Student: The target is a phage protein of the NinX family, from Burkholderiaceae.

Target sequence: MKVTELIGPLLDYWVARATRIEDVVSIQKSVLGVEACYLLDTEDNTWRLFCPSVRWADGGPIIARFAIAIWRGEGRWLAILPGSNGGAYSGGDDYIDARGYDCYAGATPLIAAMRAYVASKFGESVDDSETQR

Starting minibinder sequence: MSIAEKIEHNTMTLEAMQKAFADGEPSLFALILKGGETWLVRVKKSEEAKYARYFKREIRELEAQQ

This is the structural model for those sequences.
């Protein structure tokens, strides 16, 4: 599956995988039919909701830790990690060329940023046969 | 979430839990609103009465706040 197609719980799952939380992340459906990504809280042996592509409380720390650049261009949100394009936005004549280099788009800033983060760890594609159900 | 939305959530969860167990499910996942967070818990059929009391109490307490 292409990273540009990741959305919702599947995007959140791969964000968790990008942090190398392999055995403590799961996508589950509640009795109300709501599907979401959960992280195991080992202190309480309970599962906490993890929605970095929806909740700033979950996604904001990731954006800050990895200095993810986010901007609005051509009617969409765009994101890139530092060093992705050899300093395309860090040069002396500070400007950003988002066209075709390691930048990722989304309908929201969080979606764009989380896609860029996942791609920074796994490249342009992930194997969706590895998702836990 | 507003108080009204929390009441609706707890009411829907209680009803869905009771229906699922009546339909023969041995266990299910329920969402608990606690401490400003959302928690996923597995509920066994044997625990239905315990969680039914929990959701009913939460609904009553929330209704008292309206």
């Amino acid at each position: 599956m292409k990273v540009t197609e990741l959305i919702g719980p599947l995007l959140d799952y791969w964000v968790a995988r990008a942090t190398r939380i392999e055995d403590v992340v799961s996508i589950q459906k509640s009795v109300l039919g709501v599907e979401a990504c959960y992280l195991l809280d080992t202190e309480d042996n309970t599962w906490r909701l993890f929605c970095p592509s929806v909740r700033w409380a979950d996604g904001g720390p990731i954006i800050a830790r990895f200095a993810i650049a986010i901007w609005r261009g051509e009617g969409r949100w765009l994101a890139i990690l530092p060093g992705s394009n050899g300093g395309a936005y860090s040069g002396g004549d500070d400007y950003i060329d988002a066209r075709g280099y390691d930048c990722y788009a989304g309908a929201t800033p969080l979606i764009a940023a989380m896609r860029a983060y996942v791609a920074s760890k796994f490249g342009e594609s992930v194997d969706d046969s590895e998702t836990q159900r | 979430m507003s108080i009204a939305e929390k009441i609706e959530h707890n009411t829907m969860t209680l009803e869905a839990m009771q229906k699922a167990f009546a339909d023969g499910e041995p266990s299910l996942f329920a969402l608990i609103l606690k401490g400003g967070e959302t928690w996923l818990v597995r509920v066994k059929k044997s625990e239905e009465a315990k969680y039914a009391r929990y959701f009913k109490r939460e609904i009553r307490e929330l209704e008292a706040q309206q």

All structures and outcomes here are computed predictions, and none is confirmed by experiment.

Tell me if L31F+L40M compromises binding.

Tutor: Yes, predicted binding is compromised. In the starting binder, Leu31 on the first strand rests against the target's Ser30 and Tyr38, while Leu40 on the second meets target Gln28, Tyr38 and Trp47. With a bulky phenylalanine and a flexible methionine in their places, the binder cannot be positioned reliably. Either mutation could be responsible.

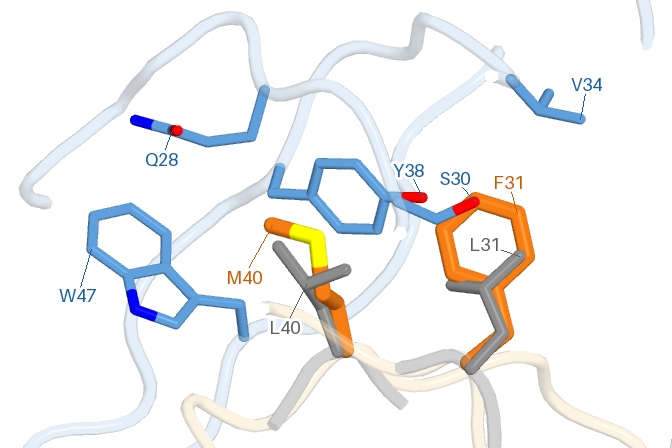
L31F+L40M, with old side chains in gray, new ones in orange, and target residues including Gln28, Ser30, Tyr38 and Trp47 in blue. These views use one predicted model apiece and draw its polar contacts as dashes; some don't hold up in repeat predictions, and the text doesn't count them.

Student: Would you expect A20S to loosen this binder's hold on the target?

Tutor: Yes, the modelled hold loosens. Ala20, on the binder's first helix, only grazes target Val31, and the variant has no dependable bound structure. Serine's hydroxyl may be poorly suited to that nonpolar neighbor.

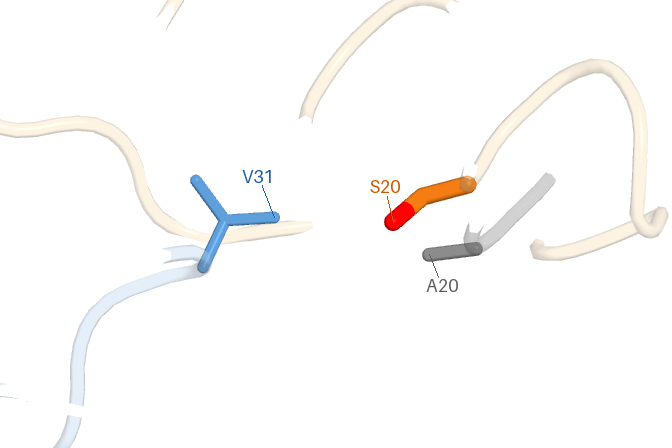
A20S beside target Val31.

Student: Would the L28F+L31N variant hurt the binder's grip?

Tutor: Yes, it is predicted to weaken binding. Binder Leu28 lies against target Val31, and binder Leu31 against target Ser30 and Tyr38. One becomes bulkier and the other polar, but the binding geometry is uncertain and their effects cannot be separated. The starting design remains the running best.

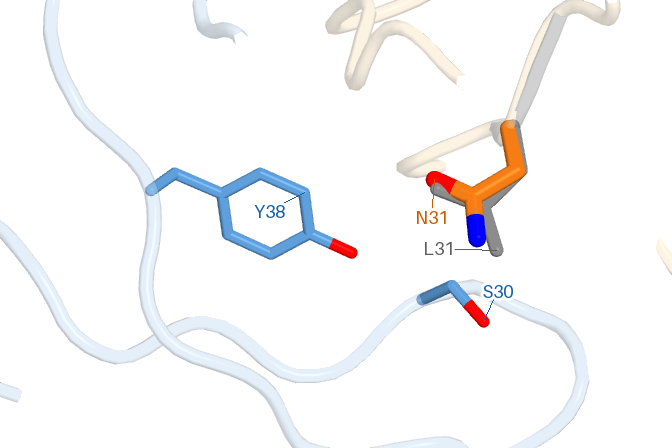
L31N near target Ser30 and Tyr38, with the variant overlaid on the earlier design's pose.

Student: Tell me if F29H compromises binding.

Tutor: It doesn't; it strengthens predicted binding. On the binder's first strand, histidine gives up phenylalanine's packing against target Gln28 but keeps the backbone hydrogen bond to target Val31. Elsewhere, binder Glu37 gains packing and a salt bridge with target Arg48, and binder Trp39 gains contact with target Thr46. A smaller, more polar ring may let the strands settle more favorably. F29H is carried forward.

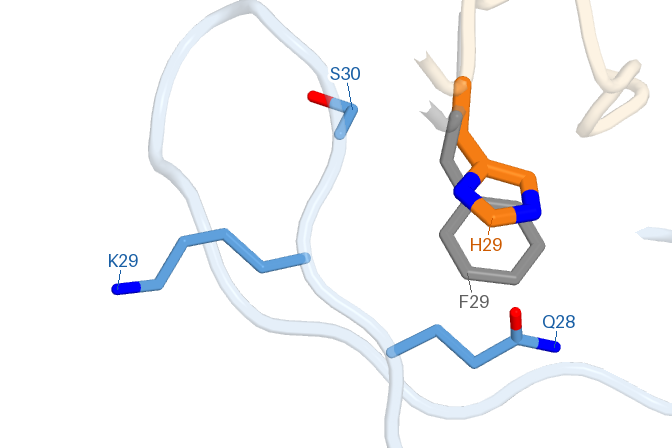
F29H with target Gln28, Lys29 and Ser30.

Student: Would you expect A20F to loosen the hold?

Tutor: Yes, it loosens greatly in the prediction. A large ring replaces the methyl group that skims target Val31, and no clear binding arrangement emerges. Since serine also loses here, the position seems to prefer something both small and nonpolar.

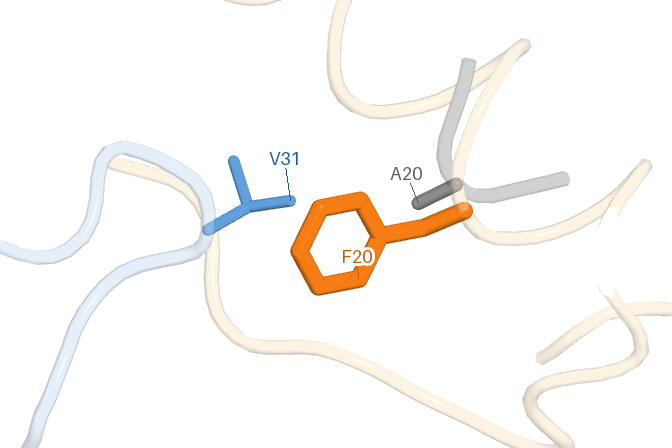
A20F beside target Val31.

Student: Would the E37R variant hurt the grip?

Tutor: Yes, it is expected to weaken binding severely. Glu37, on the binder's second strand, forms salt bridges with the target's Arg48 and Arg55. Arginine would bring positive charge to an already positive patch, so repulsion is a likely cause, though the variant's placement is too uncertain to show it.

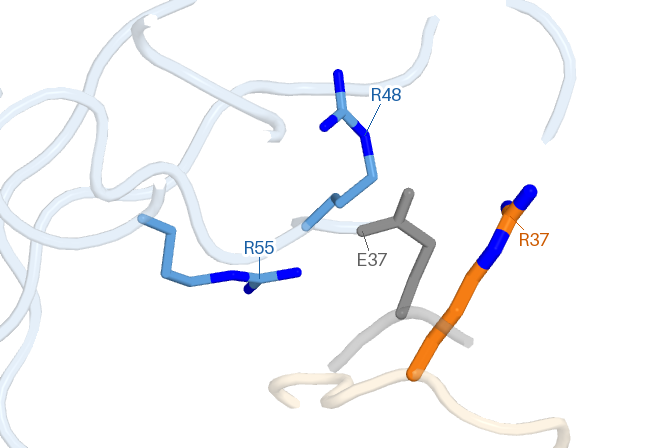
E37R with target Arg48 and Arg55.

Student: Tell me if L40F compromises binding.

Tutor: Yes, computed binding is badly compromised. In the running best, Leu40 nestles against target Gln28, Ser30 and Tyr38, and its backbone hydrogen-bonds to that of target Trp47. The variant yields no trustworthy complex. A rigid ring may fit poorly in the space that leucine fills.

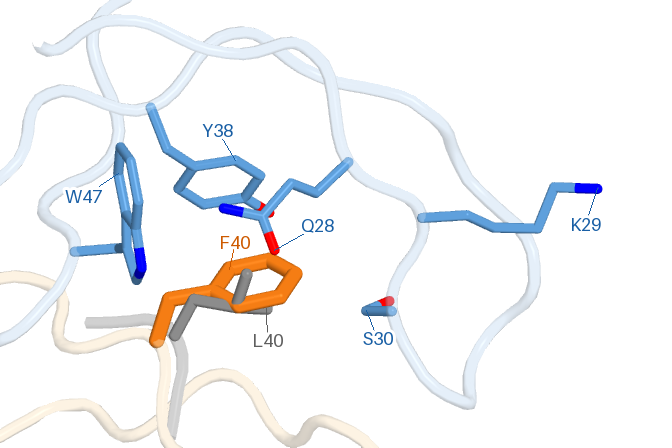
L40F overlaid on the earlier design's pose, near target Gln28, Ser30, Tyr38 and Trp47.

Student: Would you expect M12V to loosen the hold?

Tutor: Yes, the predicted hold loosens. Met12, on the binder's first helix, only brushes target Leu32, and valine does the same, so the contacts don't explain the loss. Valine branches close to the backbone and generally suits helices less well, which could contribute.

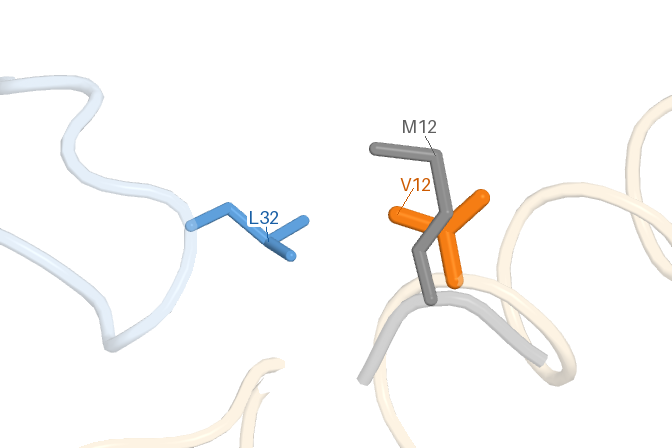
M12V beside target Leu32.

Student: Would the M12Y variant hurt the grip?

Tutor: Yes, modelled binding is much weaker. Methionine makes glancing contact with target Leu32, whereas with tyrosine the binder's position is unresolved. Perhaps a broad ring is harder to accommodate here than a slender, flexible chain.

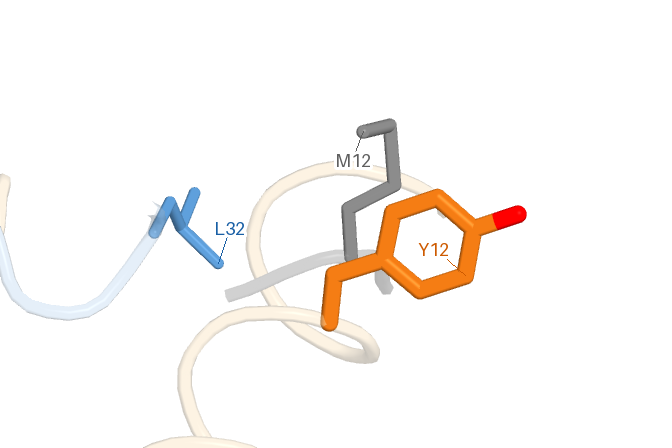
M12Y beside target Leu32.

Student: Tell me if W39E compromises binding.

Tutor: Yes, predicted binding suffers heavily. Trp39, on the binder's second strand, spreads across target Asp41, Thr46 and Arg48. The variant has no reliable geometry to inspect, but glutamate would remove that broad surface and put a negative charge near Asp41. Those costs may outweigh any attraction to Arg48.

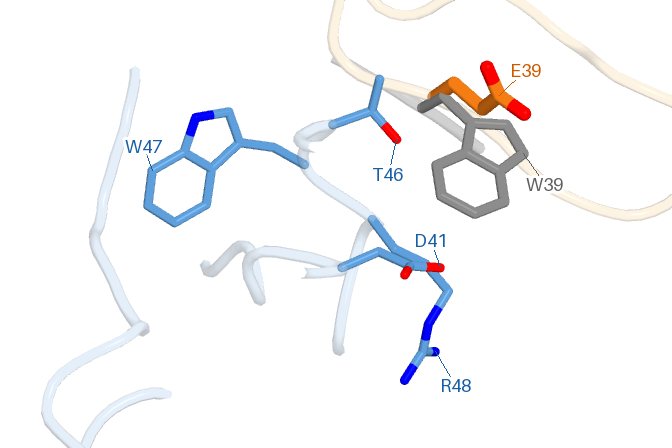
W39E overlaid on the earlier design's pose, with target Asp41, Thr46, Trp47 and Arg48.

Student: Would you expect L31S to loosen the hold?

Tutor: No, the computed hold tightens greatly. Leucine presses against target Ser30 and Tyr38, while serine only just reaches them. Meanwhile, binder Met12 now packs against target Leu32. A small polar residue may suit these hydroxyl-bearing neighbors and let the helix sit closer. L31S joins F29H in the running best.

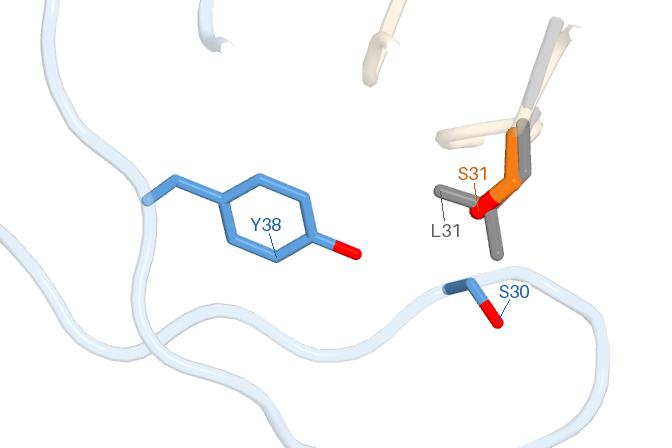
L31S with target Ser30 and Tyr38.

Student: Would the A16I variant hurt the grip?

Tutor: Yes, it is predicted to weaken binding sharply. Ala16, on the binder's first helix, sits against target Val31, and so does isoleucine. The contacts alone give no explanation, though extra bulk might crowd the helix against the target's loop.

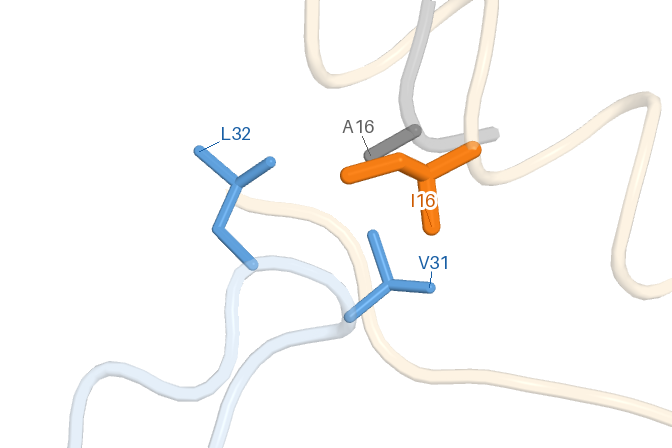
A16I with target Val31 and Leu32.

Student: Tell me if T38F compromises binding.

Tutor: Yes, modelled binding is severely compromised. Thr38, on the binder's second strand, lies against target Leu49 and shares a backbone hydrogen bond with it. Phenylalanine keeps these interactions, and binder His29 even gains a hydrogen bond to target Gln28. The contacts don't account for this result.

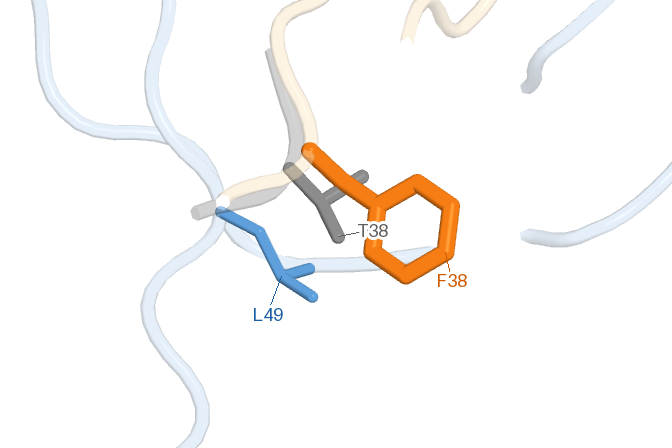
T38F beside target Leu49.

Student: Would you expect L28A to loosen the hold?

Tutor: Yes, the predicted hold is far looser. Leu28, on the binder's first strand, leans on target Val31, which alanine scarcely reaches. Shortening the side chain probably costs hydrophobic cover for that valine.

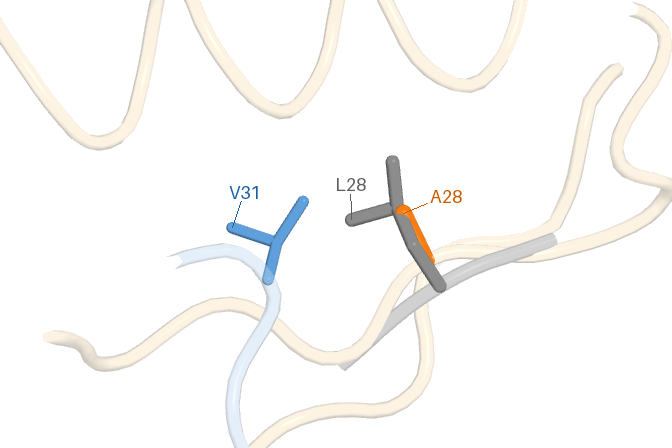
L28A beside target Val31.

Student: Would the M12R variant hurt the grip?

Tutor: No, binding is expected to hold about steady. Binder Met12 packs against target Leu32, while arginine touches it only lightly. Given the earlier losses with valine and tyrosine, a long, flexible chain may matter more here than close packing. The running best keeps methionine.

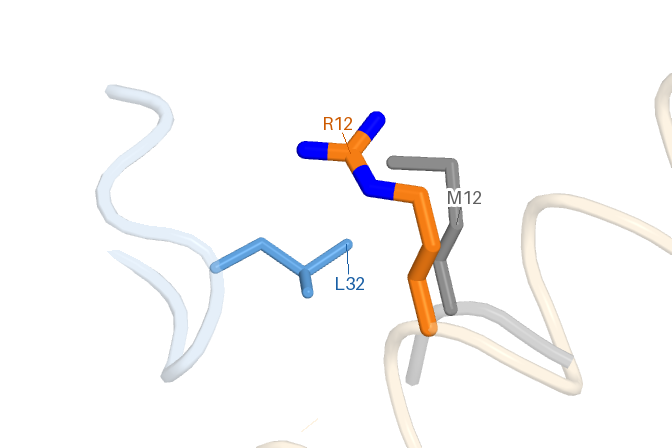
M12R beside target Leu32.

Student: Tell me if H29N+S31Q compromises binding.

Tutor: It doesn't; computed binding strengthens. Binder Asn29 keeps the backbone bond to target Val31 and adds a hydrogen bond to the backbone of target Lys29. Where serine made only faint contact, binder Gln31 packs against target Ser30 and hydrogen-bonds to target Tyr38. Amides both donate and accept hydrogen bonds, which plausibly suits this polar surface, but neither mutation can be credited alone. Both are carried forward.

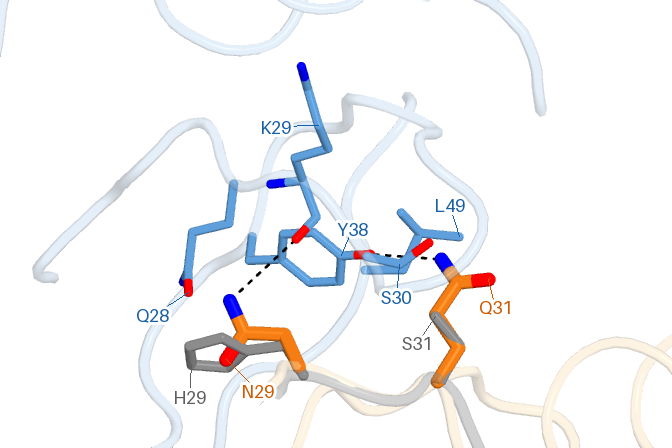
H29N+S31Q with target Gln28, Lys29, Ser30, Tyr38 and Leu49.

Student: Would you expect W39H+L40H to loosen the hold?

Tutor: Yes, the modelled hold loosens. Binder His39 loses tryptophan's contact with target Asp41, but lies against target Thr46, Trp47 and Arg48 and hydrogen-bonds to Thr46. Binder His40 keeps leucine's contacts and adds hydrogen bonds to target Gln28 and Tyr38.

Elsewhere, binder His9 meets target Leu32, and binder Lys34 gains packing and a salt bridge with target Asp44. However, binder Gln31 loses its hydrogen bond to target Tyr38, and binder Glu37 no longer packs against target Arg48. The new interactions may not repay those losses and the reduced nonpolar surface, though each mutation's share is unknown. Neither is kept.

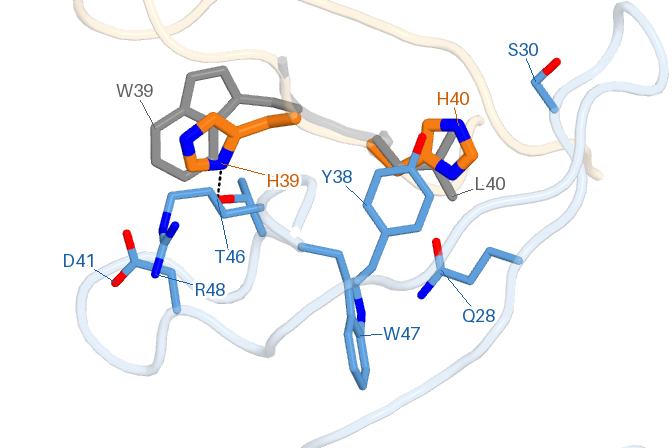
W39H+L40H with target Gln28, Ser30, Tyr38, Asp41, Thr46, Trp47 and Arg48.

Student: Would the L40Y variant hurt the grip?

Tutor: Yes, predicted binding is far weaker. Binder Leu40 fits against target Gln28, Ser30 and Tyr38, but with tyrosine no convincing complex forms. Together with the phenylalanine result, this suggests that large aromatic rings are the wrong shape for the site.

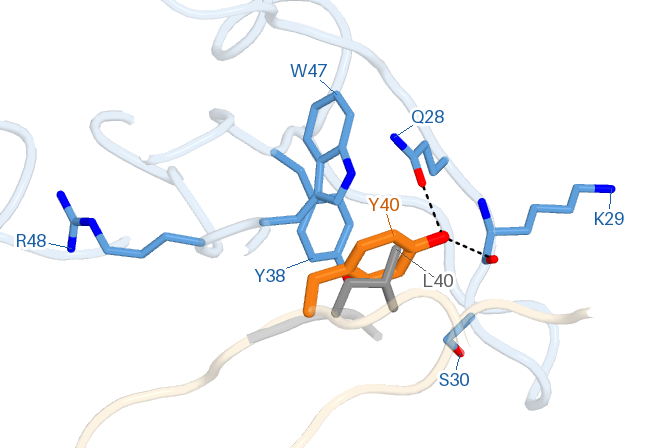
L40Y near target Gln28, Ser30, Tyr38 and Trp47.

Student: Which design is best overall?

Tutor: The one reached through F29H, then L31S, then H29N+S31Q. It differs from the start by F29N+L31Q, is predicted to bind far better, and has a confidently modelled interface.

Final sequence: MSIAEKIEHNTMTLEAMQKAFADGEPSLNAQILKGGETWLVRVKKSEEAKYARYFKREIRELEAQQ

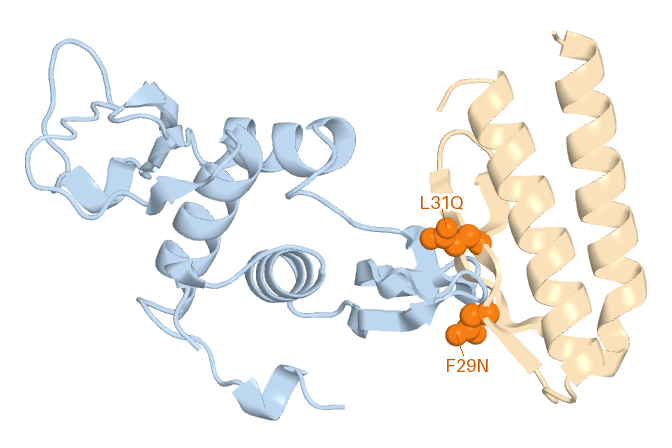
The whole final complex, with the target in pale blue, the binder in pale orange, and the side chains changed by F29N+L31Q as orange spheres.

Student: What does this target want from a binder?

Tutor: The predictions favor strands that make backbone hydrogen bonds from binder positions 29, 38 and 40 to target Val31, Leu49 and Trp47, respectively. At binder positions 29 and 31, they favor polar side chains, with asparagine and glutamine together faring best, bonding to the target's Lys29 backbone and Tyr38.

Around the target's Val31 and Leu32 loop, they favor nonpolar residues of the appropriate size: leucine at binder position 28 and alanine at 16 and 20. Position 12 takes a long, flexible chain, with arginine doing about as well as methionine. On the binder's second strand, they favor Glu37 facing target Arg48 and Arg55, a compact Thr38, the broad ring of Trp39 across target Asp41, Thr46 and Arg48, and aliphatic Leu40 against target Gln28, Ser30 and Tyr38.

In the binder, the predictions argue against positive charge at 37, glutamate at 39, trimming Leu28, enlarging Ala16 or Ala20, valine at 12, and large aromatic rings at 12, 38 or 40.